# Side-chain requirements of a nanobody against a DUF2241 protein

The target is a bacterial DUF2241 domain-containing protein, and the binder is a nanobody (VHH). All structures and binding effects described here come from computation rather than measurement, and may be mistaken.

Target sequence: MSPQLHDEEFVFCLFEFACYGDFADLNPIASFAEDEGLTLILLKDYADSRCIPYDVIFRLITLNVHSSLEAVGLTAIVTNKLAEHEISANVVAAYYHDHIFVPCEKAGKAMEVLRDFQP

Starting nanobody: EVQLVESGGGLVQPGGSLRLSCAASGRTSSIRAMAWYRQAPGKGRELVAGIMSKGGFWYADSVKGRFTISRDNAKNTLYLQMNSLRPEDTAVYYCAAIDRSIYAPRIFSEDAMSYWGQGTLVTVSS

The two are predicted to dock like this:
């Protein structure tokens, strides 16, 4: 497993009453429709430039797997390992990769944990 | 700048129907969302229904199944079809719109509204 830490900072923002497609001009990297509204994952700079409130600033780590088939339970093992170091993770399981958002102040430690990880 | 003009209010019997219209003029391409509010005598203004330019919509519980919000983008006109009207629906109905520069998490909050119409009175009485 080869973790890749992205340079950008990201934030999670909720827009009540919004549906998929609303606020597309913010170029969100992900969206999730919830009962409370539409959650968007945005570049921090885009949110700041438009004064959109957020709470936690995240960094993105992409997990690269050597096989085209993911091992059963890998995501659980990874998130458990991060939790042992008190690092919360927001996981996005996409088509090709799992992606993990971690608090920006813990990104360095998260990368240490993941690089030491030998499944 | 955007101007909003409501029409279609009037006197109607309980159980009746009315269709409200709100004609938008000016820089209408700058509108992100539109809504209907109402204010009954002696009460605060309340959100009735809202519609996003990209399709999201919302209704107050008190009007679900009876009222339908819609808009005609070609005519820059917002509609409220009000069916099965009740005396409790008596109010001044206001059209409101949100400028595209507004990125409010609660997009249909009264504080997010950039433009307001003058209102049209709906009276439901036997």
């Amino acid at each position: 497993m080869s973790p890749q830490l992205h340079d950008e900072e990201f934030v999670f923002c909720l827009f009540e009453f919004a549906c998929y497609g609303d606020f597309a001009d913010l170029n969100p990297i992900a969206s999730f429709a919830e009962d409370e509204g539409l959650t968007l994952i945005l570049l921090k700079d885009y949110a700041d430039s438009r004064c959109i409130p957020y709470d936690v600033i995240f960094r993105l780590i992409t997990l690269n797997v050597h096989s085209s088939l993911e091992a059963v339970g890998l995501t659980a093992i990874v998130t458990n390992k991060l939790a042992e170091h008190e690092i919360s993770a927001n996981v996005v399981a996409a088509y090709y990769h799992d992606h993990i958002f971690v608090p920006c102040e813990k990104a360095g430690k998260a990368m240490e944990v993941l690089r030491d990880f030998q499944p | 700048e955007v101007q909003l003009v409501e029409s279609g209010g009037g006197l109607v019997q309980p159980g009746g129907s009315l269709r409200l219209s709100c004609a938008a003029s000016g820089r209408t391409s700058s509108i992100r969302a539109m809504a209907w509010y109402r204010q009954a005598p002696g009460k605060g203004r309340e959100l009735v229904a809202g519609i996003m330019s990209k399709g999201g919509f919302w209704y107050a519980d008190s009007v679900k199944g009876r009222f339908t919000i819609s808009r005609d983008n070609a005519k820059n006109t917002l509609y409220l079809q009000m069916n099965s009207l009740r005396p409790e629906d008596t109010a001044v109905y206001y059209c409101a719109a949100i400028d595209r520069s507004i990125y409010a998490p609660r997009i249909f909050s009264e504080d997010a509204m950039s433009y307001w119409g003058q209102g049209t009175l709906v009276t439901v009485s036997s």

Numbering is sequential along each chain and follows no antibody scheme. The site on the target runs from a strand (L14 to E16) through a loop (F17 to F23) to the helical D25 and L26, with R50, I52 and P53 nearby. It mixes aromatic rings, including F17 and F23, with the acids E16, D22 and D25. Each candidate is made from the template, the best design so far, and compared with it.

(1) The first candidate combines F57W in CDR2 with A104F in CDR3. The original residues only graze target F17 and F15, respectively. Predicted binding is weaker, and neither edit is kept. No reliable pose emerges; added bulk at the rim may be responsible, but the two effects cannot be separated.

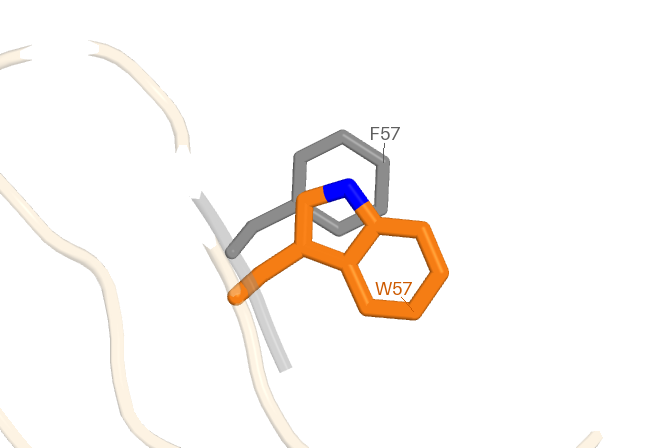
F57W, with no target residue near enough to draw; close-ups show the old side chain in gray, the new one in orange and target residues in blue. In every panel, a dashed line is a polar contact in that particular model; the discussion ignores those that don't recur across predictions.

(2) R106G removes a CDR3 arginine that rests against target E16 and forms a salt bridge with it. The edit is expected to hurt and is dropped. The binder cannot be placed with confidence, perhaps because glycine both gives up side-chain contact and loosens the loop.

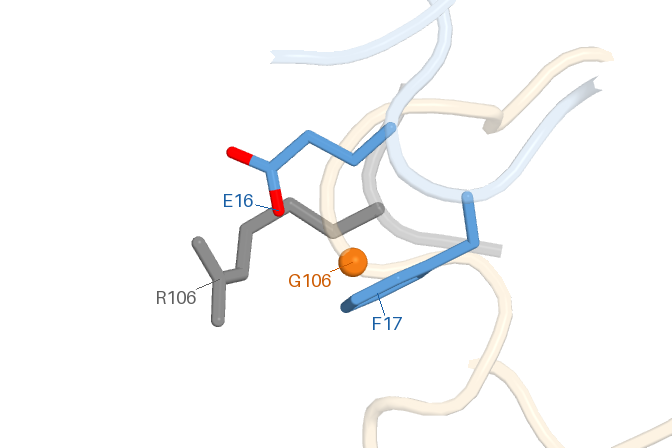
R106G, laid onto the template's pose, with target E16 and F17.

(3) In CDR3, F108S replaces a ring that lies against target F17. This candidate is inferior by the score. Its pose is uncertain, but a small polar serine probably cannot cover the target ring as phenylalanine does.

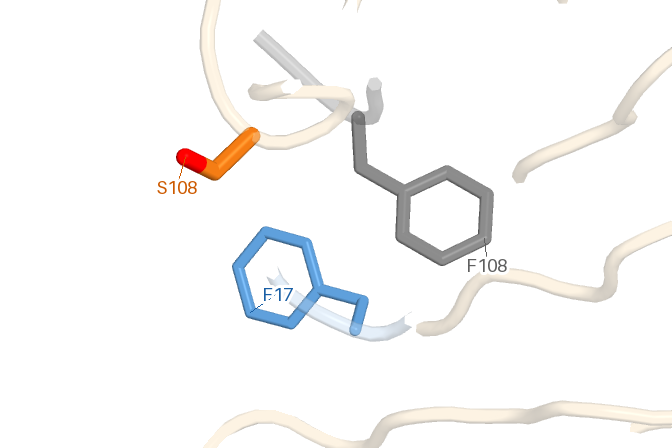
F108S, superimposed on the template's pose, with target F17.

(4) F57I is paired with R106G, altering a marginal contact with target F17 and the salt-bridge partner of target E16. Predicted binding weakens, and no dependable pose results. Because R106G is unfavorable alone, the outcome says little about isoleucine at binder position 57.

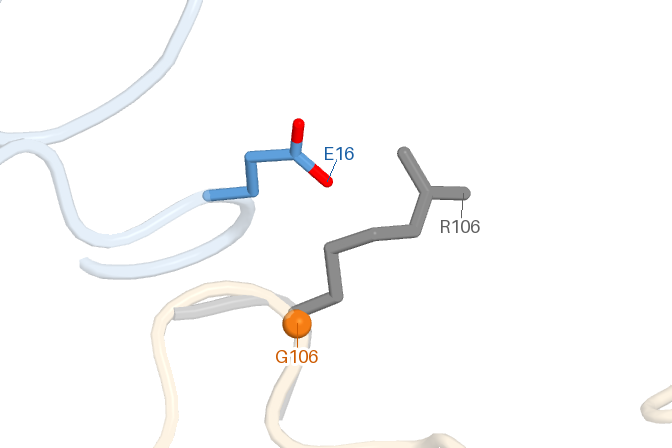
The R106G edit of this pair, beside target E16.

(5) K54N changes a CDR2 lysine that lies along target G21 and D22. The candidate is about level by the score, so the template stands. Asparagine hydrogen-bonds to target D22, while binder R32 loses its salt bridge to target D25 and binder M52 loses its packing against target D22 and F23. The gain and losses may offset each other.

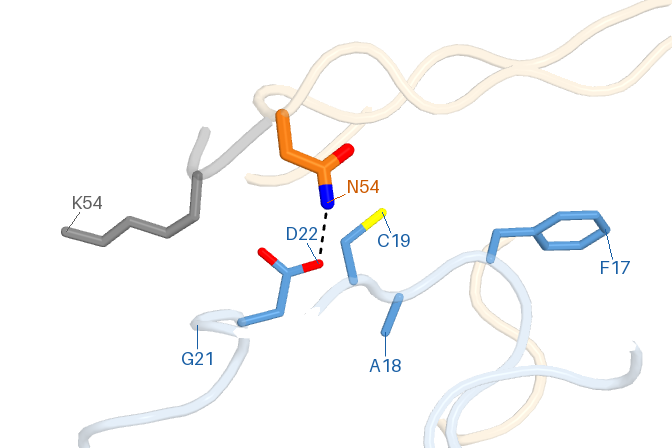
K54N with target F17, A18, C19, G21 and D22.

(6) Y103M replaces a CDR3 tyrosine that nestles among target F23, D25, L26, R50 and I52 and hydrogen-bonds to D25. The edit is expected to hurt, and the complex is no longer confidently modelled. Methionine has neither the broad ring nor the hydroxyl, which likely suit this partly hydrophobic, partly charged patch.

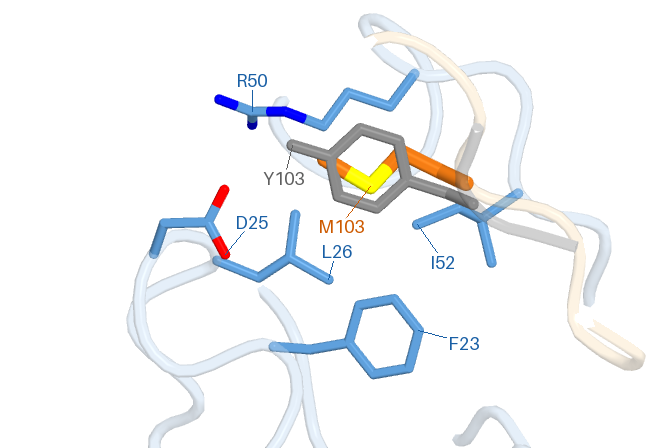
Y103M among target F23, D25, L26, R50 and I52.

(7) M52S shortens a CDR2 side chain that sits against target D22 and F23. Predicted binding is stronger, and the candidate becomes the template. Serine forms a hydrogen bond to target D22, suggesting that a compact hydroxyl is a better neighbor for this carboxylate than a long nonpolar chain.

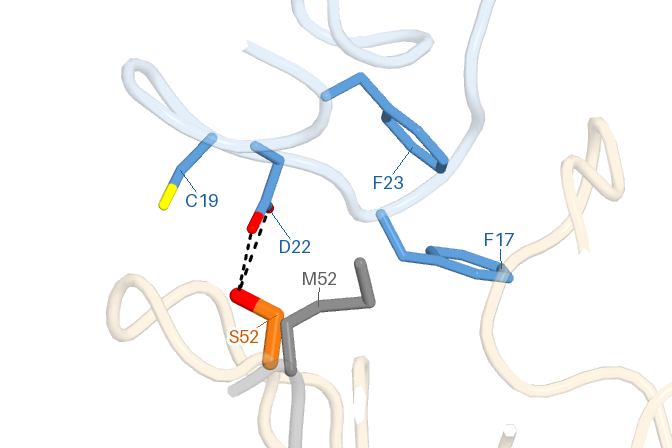
M52S with target F17, C19, D22 and F23.

(8) The CDR3 edit I102Q alters a residue that only brushes target F23. Predicted binding is essentially unchanged, and isoleucine stays. Glutamine makes the same glancing contact, so this position seems to contribute little to the interface.

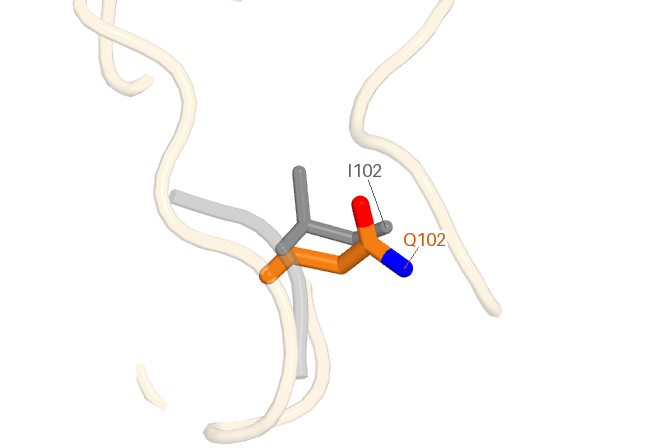
I102Q, with no target residue close enough to be shown.

(9) F108R puts a charged side chain in place of the CDR3 phenylalanine that contacts target F17. The candidate is far inferior by the score and lacks a trustworthy pose. Together with F108S, it suggests that this contact needs a hydrophobic partner, and that burying a charge here may be especially costly.

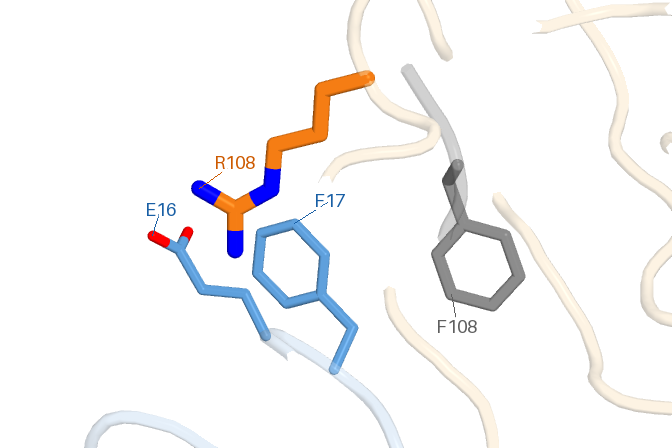
R108 of the F108R candidate, overlaid on the template's pose, with target E16 and F17.

(10) R106V exchanges the CDR3 arginine paired with target E16 for a short, branched residue. The score hardly distinguishes it from the template, which keeps arginine. Valine forms no salt bridge but rests against target E16 and F17. Since glycine fares worse, packing or backbone restraint may matter more here than charge.

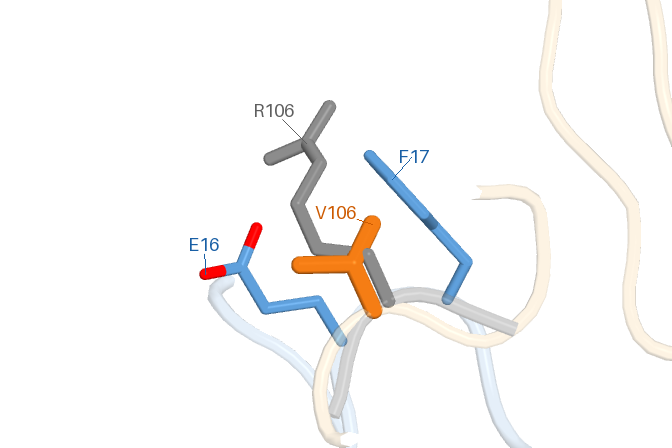
R106V beside target E16 and F17.

(11) In CDR1, R32V replaces an arginine that leans on target F23 and forms a salt bridge with target D25. Predicted binding is much weaker, and the binder has no well-defined placement. Valine is uncharged and probably too short to reproduce either interaction.

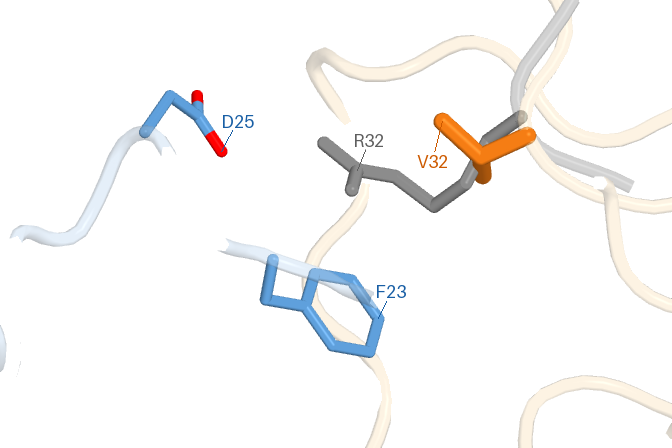
R32V with target F23 and D25.

(12) G56E in CDR2 accompanies I107L in CDR3. In the template, the glycine skims target F17 and C19, while the isoleucine packs against target F17 and F23. The pair is expected to hurt greatly and yields no reliable pose. Glutamate may crowd the target loop or be repelled by the acidic site, or leucine's different branching may fit poorly; neither edit is tested alone.

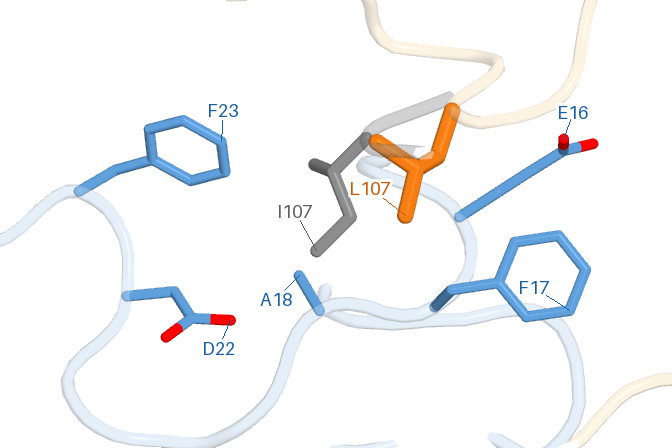
I107L with target E16, F17, A18, D22 and F23.

(13) S52N changes the CDR2 serine that hydrogen-bonds to target D22. The candidate is markedly inferior by the score, and its pose is unresolved. Asparagine can also donate hydrogen bonds, so polarity alone appears insufficient. Serine's advantage over both asparagine and methionine points to a preference for a small donor.

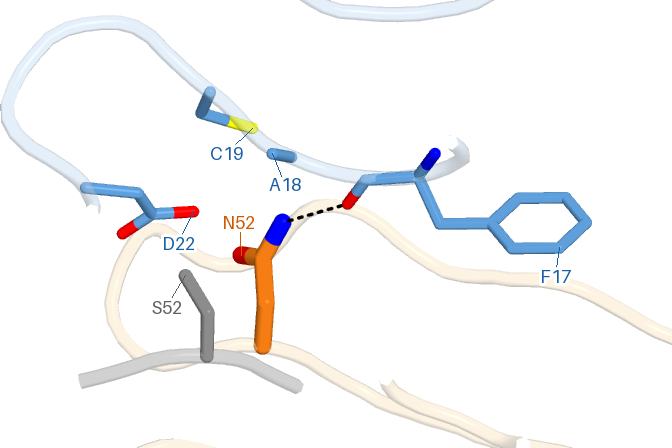
S52N with target F17, A18, C19 and D22.

(14) R32K and K54H come together, replacing the CDR1 arginine that engages target F23 and D25 and the CDR2 lysine beside target G21 and D22. Predicted binding is far weaker, with no convincing pose. Lysine retains the charge at binder position 32 but lacks the flat guanidinium group that may serve ring and acid at once. The histidine could equally be responsible.

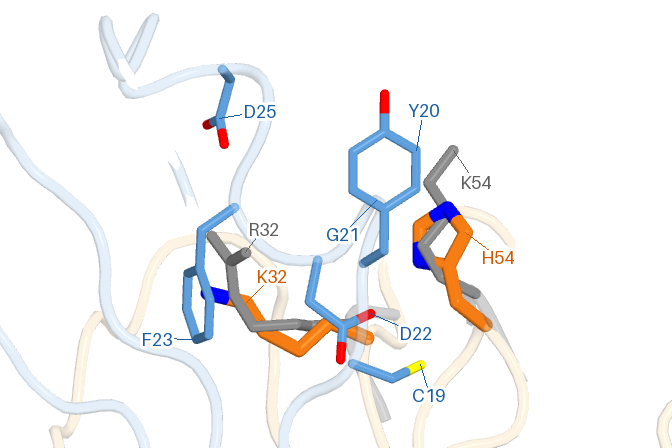
R32K and K54H with target C19, Y20, G21, D22, F23 and D25.

(15) W58M substitutes a flexible chain for the CDR2 tryptophan that rests on target F17. The edit is expected to help and is carried forward. Methionine keeps that contact, while binder I107 gains packing against target F15 and loses it against F17. A slimmer hydrophobic residue may let the neighboring side chains settle more comfortably.

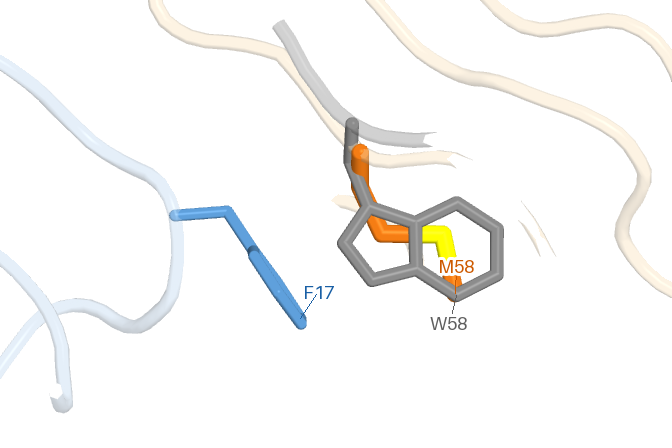
W58M next to target F17.

(16) K54M in CDR2 is combined with A104Y in CDR3. The lysine contacts target G21 and D22, and the alanine lightly touches target F15 and F23. This candidate is superior by the score and becomes the template. Methionine preserves the lysine's packing and adds a backbone hydrogen bond to target D22, whereas tyrosine only grazes target F15. The new bond may contribute, but the gain can be assigned only to the pair.

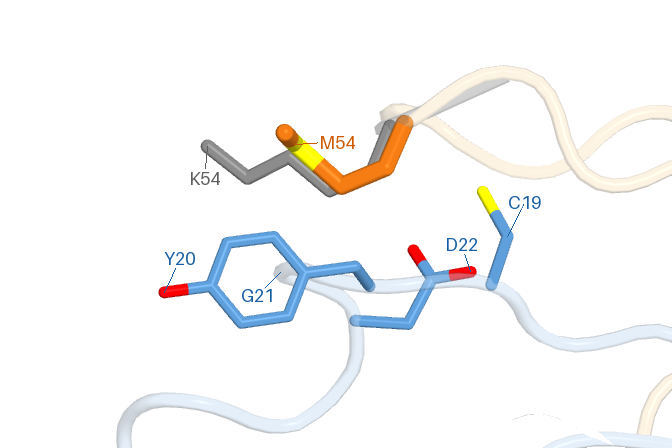
K54M with target C19, Y20, G21 and D22.

(17) R32Y places an aromatic ring at the CDR1 position where arginine contacts target F23 and pairs with target D25. Predicted binding falls sharply, and the template is retained. The pose is again uncertain. Tyrosine might pack against a phenylalanine, but like valine it cannot form the salt bridge, a plausible reason for the loss.

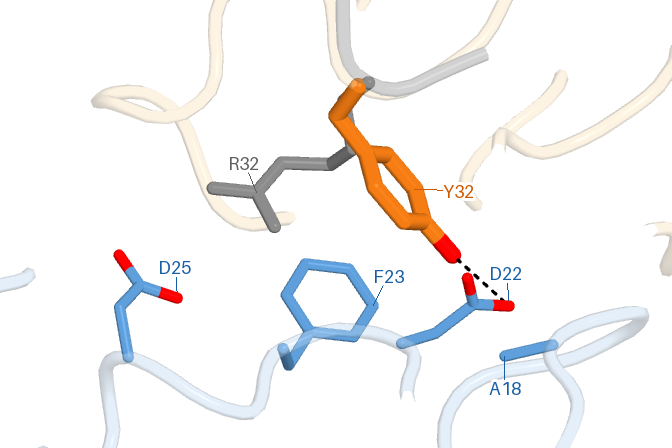
R32Y with target A18, D22, F23 and D25.

The best design overall carries M52S, K54M, W58M and A104Y. It is far superior to the starting nanobody by the score, and its interface is predicted with moderate confidence.

Final nanobody: EVQLVESGGGLVQPGGSLRLSCAASGRTSSIRAMAWYRQAPGKGRELVAGISSMGGFMYADSVKGRFTISRDNAKNTLYLQMNSLRPEDTAVYYCAAIDRSIYYPRIFSEDAMSYWGQGTLVTVSS

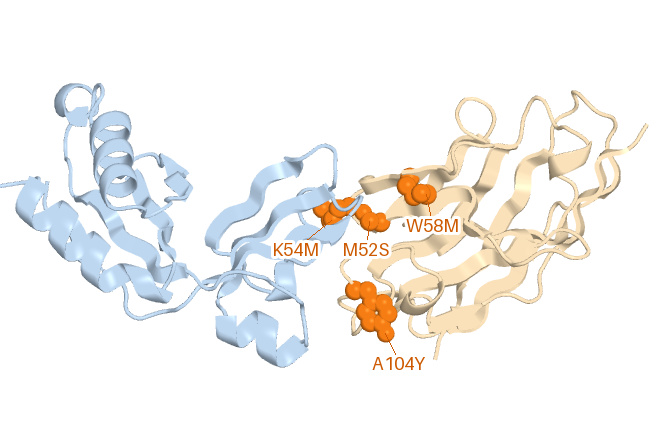
The whole final complex, with the target in pale blue, the binder in pale orange and the side chains that differ from the start as orange spheres.

The predictions favor a binder that covers the target's phenylalanines with hydrophobic side chains and gives its acids well-fitted polar partners. In CDR3, Y103 spans the patch around target F23 and hydrogen-bonds to D25, I107 contacts target F15, A18 and F23, and F108 covers target F17. Binder P105, which is never varied, makes a backbone-to-backbone hydrogen bond with target E16 and rests against target P53. In CDR1, arginine is preferred at position 32, where it meets both target F23 and D25. In CDR2, the predictions favor a small serine at 52 to bond with target D22, and methionine over tryptophan at 58 against target F17. Methionine at binder position 54 is favored in combination with tyrosine at 104.

There is latitude at binder position 102, which accepts glutamine, and at 106, which accepts valine and whose arginine is not among the final modelled contacts. The edits to avoid, on these predictions, are valine or tyrosine at 32, larger residues at 52, methionine at 103, glycine at 106, and polar or charged residues at 108. F57W with A104F, G56E with I107L, and R32K with K54H are disfavored as pairs, with their individual effects unresolved.